Designing a minibinder for a blue copper protein

How does a small helical protein grip a surface where methionines, prolines and exposed backbone lie among charged side chains? The nonpolar groups offer something to pack against, while polar groups are costly to bury without a partner. That is the problem posed by this site on a bacterial blue (type 1) copper domain-containing protein.

Target sequence: MAYKKRCVLMALVGLWAGPLFAGGDHHHEHGSESSKVGLTVADSEATATIHVNMMDSMRYEFSPEPNFKSGDVVTFVITNKGKMLHEFSIGDEKEQISHRKMMQKMPDMVHEDGNTVSLQPGESKSLTWKFTGDSEVVFACNVPGHFEAGMVHRVTLNHK

Starting binder, 64 residues long: SRETLKKYYRFLLRYYIKIKKEIKEYKENHDLSSKKNYEDYMGLKKYKRVLKKWIKKTYKELKK

This is the structural model for those sequences.
């Protein structure tokens, strides 16, 4: 019911319902699917906010520039400044490769999970993330072709 | 599957049309002597090249 018209699950039916999502993360009841670089947490846990503009020039603009430690909790406020669909996805390199391959198989599908927001032109959404682990963090747009055109930003977590 | 590949091909074609229009509008509405604007413009052109490459590759797979 909640997404009947923006249902989106129906618009989402073709997206990626088949592959892994429906089954893969249901044992993580207190958050979204587990990632090597963190998880979604409540907005009230955030100690920093970073604004992200997504551009049709295939770039992210961060304000301020990301600089994180493992354990940091950040709210990202993301705005699509372009005229095309864009995505802000958080993961490590392998997770982003897998996500990109899935998007190629189901390119018309919009999906939601805890590490990814998709925005139509002019939309703003937020995502509150707790960084964990030691892996390099990759922020990427996995709409087909966008990563290859440069829509990616990499950050090494400082855990000293 | 072949149906998945056809959907991907159609997606690439739609975005190729969109990016061509976006490049034209960007050039008409932005001063390219600005370093930031020039870099943004070149980013759009890079995406067009990526799409063209993938359209060609996907078409070859569909011909099989």

The structures and binding effects described here are a computational model's plausible guesses, and none has been measured. Each candidate adds binder mutations to the reference, meaning the best design so far.

1. What does F11Y/E22K do to the binder's first helix? F11 rests on target P107 and P144, while E22 lies near another negative charge, target D56. Prediction: the candidate comes out behind the starting design. Y11 keeps both prolines and K22 meets target M84, but the binder shifts and its E25 loses a salt bridge to target K83. Removing the charge repulsion is apparently not enough.

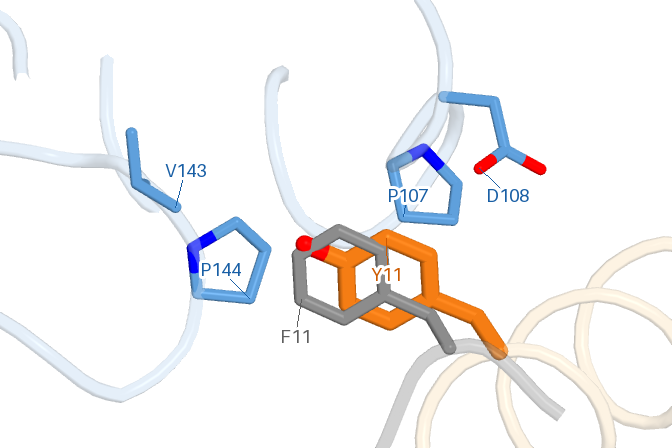
F11Y, with the old side chain in gray, the new one in orange, and target P107, D108, V143 and P144 in blue. Here and below, any dashes link polar atoms that lie close in one sampled model; only those that persist from model to model count as bonds in the text.

2. How does E22L/K46R fare? E22 again starts near target D56, and K46, on the second helix, lies against target A149. Prediction: the modelled interface improves, making this the reference. L22 packs against target K83 and M84, and R46 hydrogen-bonds to the backbone of target S57 and A149. The binder shifts, giving up salt bridges from E25 and K36 but gaining packing through L44 and W54. Both the nonpolar leucine and arginine's wider hydrogen-bonding reach may contribute.

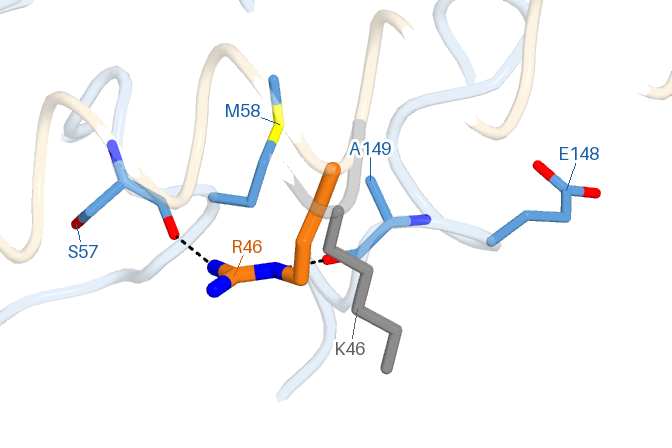
K46R beside target S57, M58, E148 and A149.

3. What happens with R46K/V50S? R46 bridges the backbone of target S57 and A149, and V50 covers target G145, E148 and A149. Prediction: this candidate scores far below the reference. Lysine keeps the bond to A149 but loses S57, while serine trades valine's packing for a backbone hydrogen bond to G145. That bond probably cannot repay the lost bridge and nonpolar cover.

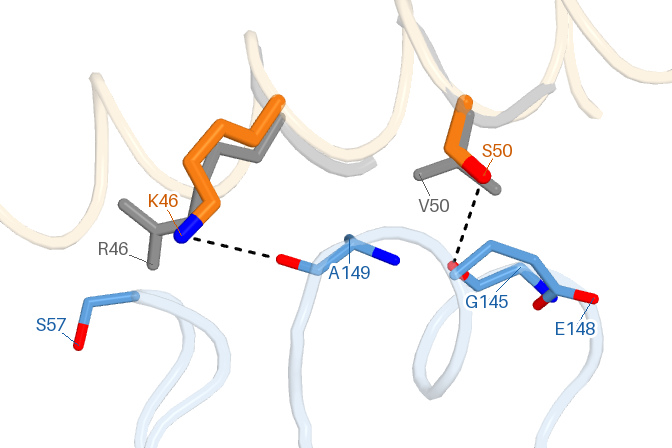
V50S and R46K near target S57, G145, E148 and A149, with the old binder overlaid on the new pose.

4. How about Y8T/R46L? Y8, on the first helix, leans on target Q104, and R46 bonds to the backbone of target S57 and A149. Prediction: the modelled interface deteriorates. T8 only grazes Q104, which binder W54 now contacts, and L46 rests on A149. Leucine's side chain cannot donate hydrogen bonds and threonine lacks the ring's reach, so either could be responsible.

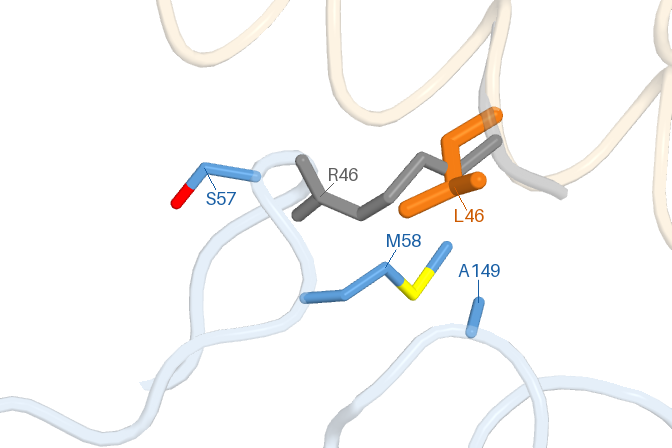
R46L with target S57, M58 and A149.

5. What comes of I19F/D40N? I19, on the first helix, brushes target M84, and D40, on the second, skims target M55, D56 and S57. Prediction: the pair comes out far behind. F19 settles against M84 while binder L22 loses it, N40 has only faint contact with S57, and binder W54 gains target Q104. The ring may crowd L22 aside, but the contacts hardly explain so large a drop.

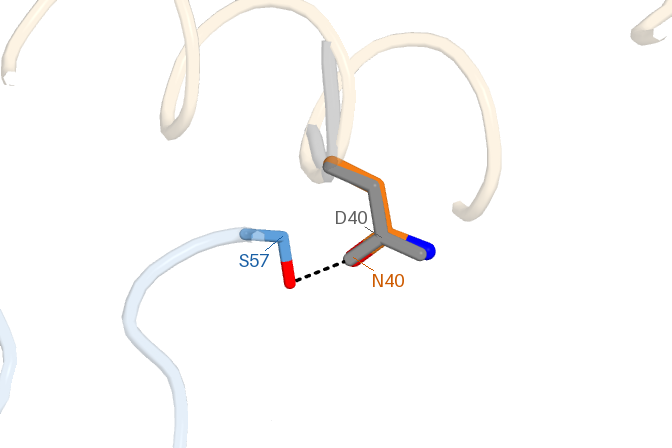
D40N next to target S57, with the old binder overlaid on the new pose.

6. Where does F11Y/W54F land? F11 lies on target P107 and P144, and W54, on the second helix, covers target P144, G145 and E148. Prediction: it scores above the reference and replaces it. Y11 holds both prolines and F54 keeps G145 and E148. Binder Y8 gains P144, although binder Y47 loses its hydrogen bond to that proline's backbone. The smaller ring at 54 may let its neighbors settle differently. F11Y also appears in candidate 1, so its own value is unclear.

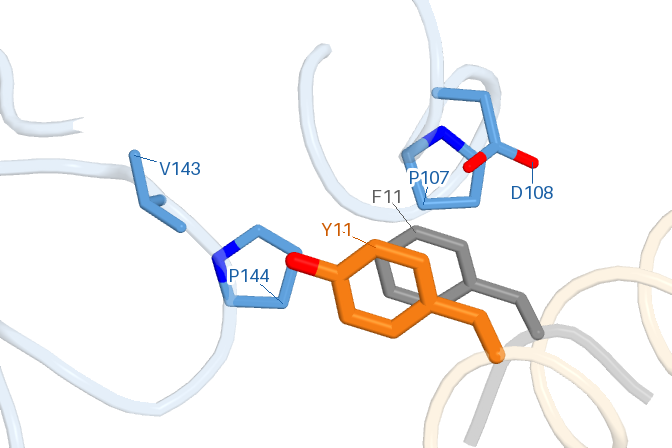
F11Y among target P107, D108, V143 and P144.

7. What is the effect of Y8F/E39D? Y8 now touches target Q104 and P144, while E39, on the second helix, has no lasting target contact. Prediction: the modelled interface improves, and both mutations carry forward. F8 adds target P107, D39 brushes target S57, and binder F54 loses target G145. A ring without a hydroxyl may fit better against the nonpolar prolines, though D39 could also help.

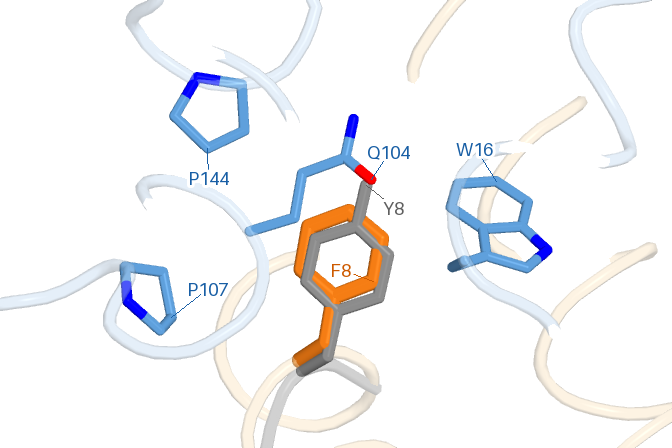
Y8F with target W16, Q104, P107 and P144, the old binder overlaid on the new pose.

8. How does the site respond to Y11D/K57L? Y11 covers target P107 and P144, and K57, late in the second helix, has no stable partner on the target. Prediction: the modelled interface deteriorates sharply. D11 gives up the prolines and brings a negative charge near target D108, while L57 stays out of contact. Lost packing combined with repulsion is the likeliest cause.

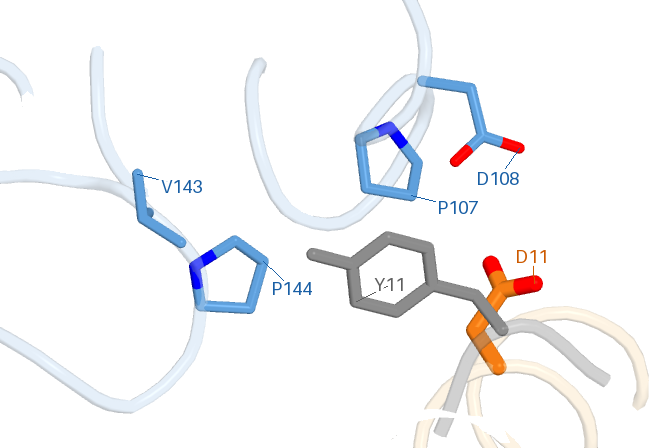
Y11D beside target P107, D108, V143 and P144.

9. What does D39L/G43S change on the second helix? D39 grazes target S57, and G43 lies in light contact with target D56, S57 and M58. Prediction: the candidate scores below the reference. L39 makes no consistent contact, S43 presses on S57, and binder R46 loses its bond to the backbone of target A149. A side chain at 43 may hold the helix away from the target loop.

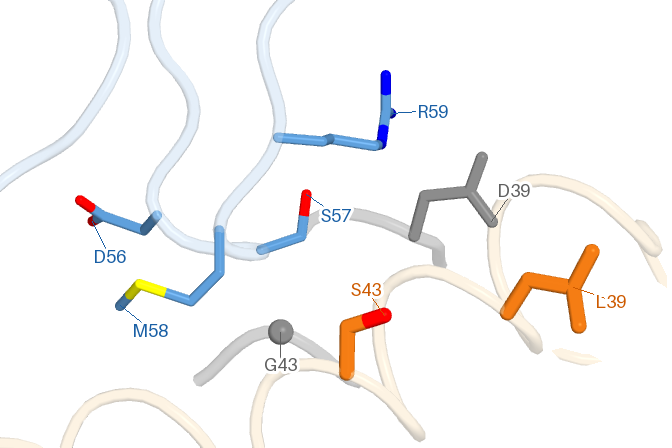
G43S and D39L along target D56, S57, M58 and R59.

10. How does Y15K/L44M/K57E compare? L44, on the second helix, sits against target D56 and M84, whereas neither Y15 nor K57 steadily engages the target. Prediction: the trio comes out ahead and becomes the reference. M44 keeps only D56, and K15 and E57 remain out of contact. Binder K36 gains target M55, and binder R46 now lies near the positive target R59. These contacts offer no clear explanation for the gain.

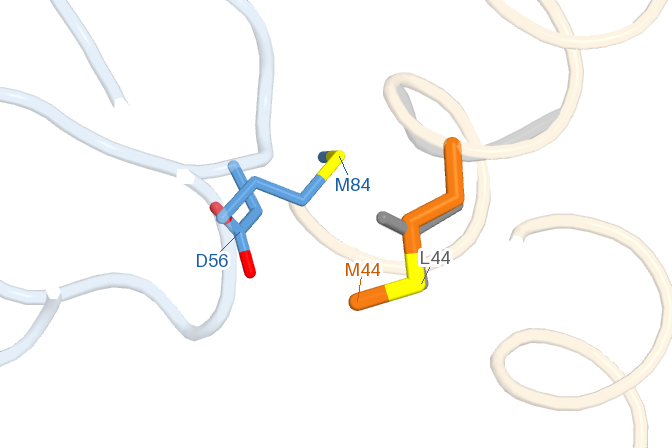
L44M with target D56 and M84.

11. What follows from T4Y/Y11M/Y47F? T4, early in the first helix, meets target K105, and Y11 covers target P107 and P144. Y47, on the second helix, nestles among target M58, M84, G145 and H146. Prediction: the modelled interface deteriorates. Y4 scarcely reaches K105, M11 keeps both prolines, and F47 adds target A149. Binder K18 and E25 gain polar contacts with target K83, but binder I19, Y26 and K36 lose packing, and K36 nears target R59. These scattered losses may outweigh the gains.

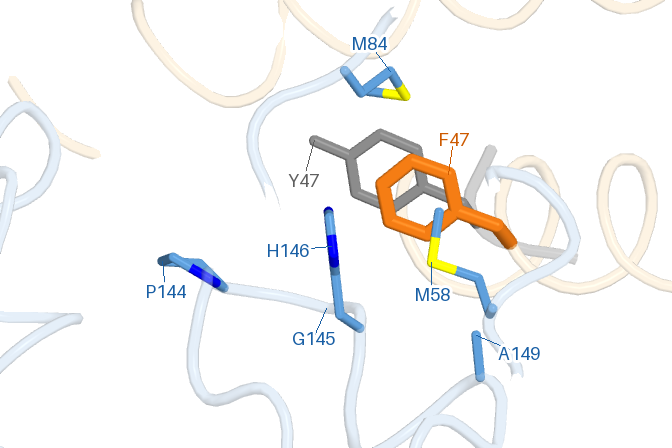
Y47F surrounded by target M58, M84, P144, G145, H146 and A149.

12. What about R14K/D39A/Y47D? R14, on the first helix, forms a salt bridge with target D108, D39 skims target S57, and Y47 contacts target M58, M84, G145 and H146. Prediction: this candidate scores far below the reference. The binder cannot be placed reliably, so its new contacts are unknown. A short, charged side chain replacing a ring among methionines is a likely culprit, though its effect is not isolated.

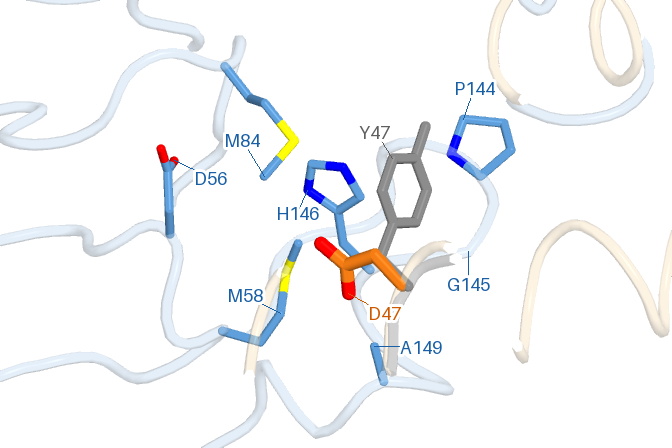
Y47D overlaid on the reference pose, near target M58, M84, G145 and H146.

13. How does F8H/I19W/V50I turn out? F8 spans target Q104, P107 and P144, I19 now rests on target M84, and V50 covers target G145, E148 and A149. Prediction: it comes out far behind. H8 gains a backbone hydrogen bond to Q104 but loses P107. W19 and I50 keep their partners, yet binder L22 and Y26 come off target K83, and binder K36 off target M55. Added bulk may pry the surfaces apart, and histidine may suit the prolines less well.

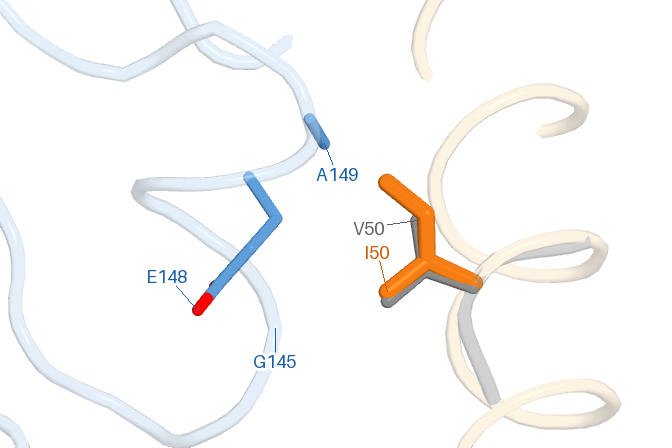
V50I against target G145, E148 and A149, with the old binder overlaid on the new pose.

14. What does D39Q/G43A bring? D39 lightly touches target S57, and G43 skirts target D56, S57 and M58. Prediction: the pair scores below the reference. Q39 loses contact, A43 pushes against S57, and the binder shifts. Its K18 and E25 gain polar contacts with target K83, but its Y26, K36 and D40 lose packing, and K36 approaches target R59. As in candidate 9, there seems to be little room at 43, though both candidates also remove D39.

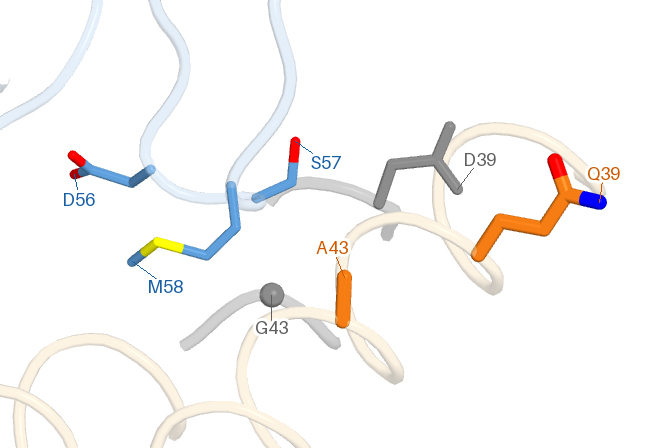
G43A and D39Q beside target D56, S57 and M58.

15. Where does T4I/M44L/F54M stand? T4 touches target K105, M44 target D56, and F54 target E148. Prediction: the modelled interface deteriorates. I4 and L44 keep those partners, M54 contacts target G145 in place of E148, and binder I19, K36 and D40 lose packing. Together with candidate 10, this hints that methionine suits position 44, but neither tests it alone.

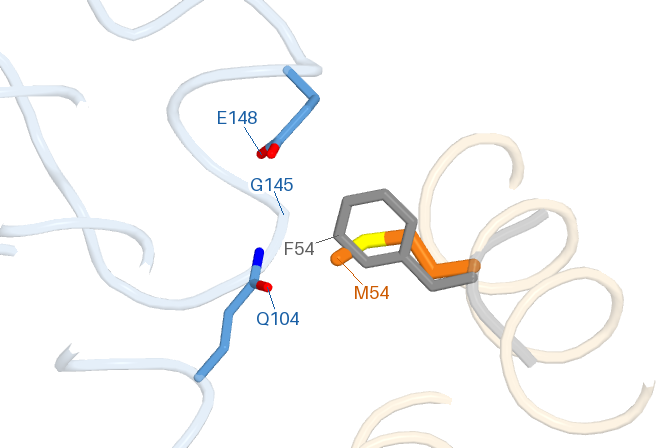
F54M near target Q104, G145 and E148.

16. What happens with K27Y/Y59K? Neither K27, on the first helix, nor Y59, on the second, is in regular contact with the target. Prediction: the candidate comes out about level, and the reference stays. The new side chains also remain clear of the target, which probably explains why little changes.

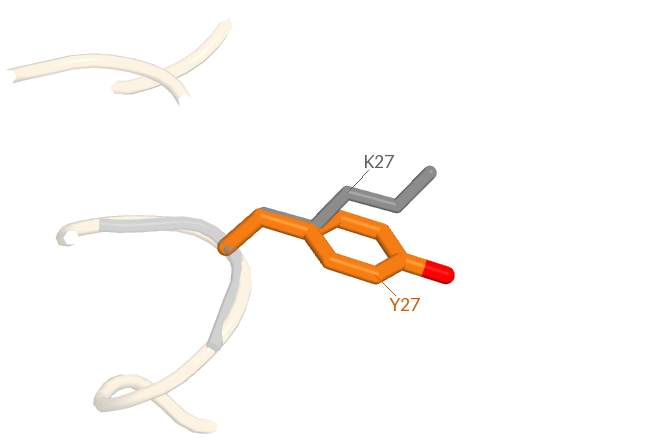
Close-up of K27Y on the binder.

The best design overall is candidate 10, which carries Y8F/F11Y/Y15K/E22L/E39D/L44M/K46R/W54F/K57E. It comes out far ahead of the start in the prediction, and its interface is modelled with confidence.

Final sequence: SRETLKKFYRYLLRKYIKIKKLIKEYKENHDLSSKKNYDDYMGMKRYKRVLKKFIKETYKELKK

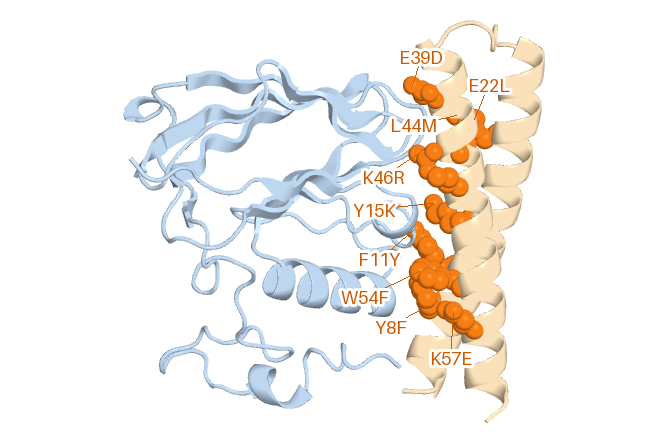
The final complex, with the target in pale blue, the binder in pale orange, and side chains that differ from the start as orange spheres.

On the binder's first helix, the predictions favor aromatic rings, F8 and Y11, over target P107 and P144, with R14 nearby to pair with target D108. Farther along, they favor medium-sized nonpolar side chains, I19 and L22, on target M84, while L22 and Y26 lie against target K83.

On the second helix, they favor a ring at 47 among target M58, M84, G145 and H146, a compact valine at 50, and an arginine at 46 linking the backbone of target S57 and A149. Binder F54 covers target E148, and binder D39, D40, G43 and M44 make the preferred set beside target D56 and S57.

The predictions argue against acidic residues at 11 or 47, extra bulk at 19 or 43, a smaller or more polar residue at 8, and replacing R46 or V50. Because every candidate combines mutations, each of these preferences is an inference about predicted binding.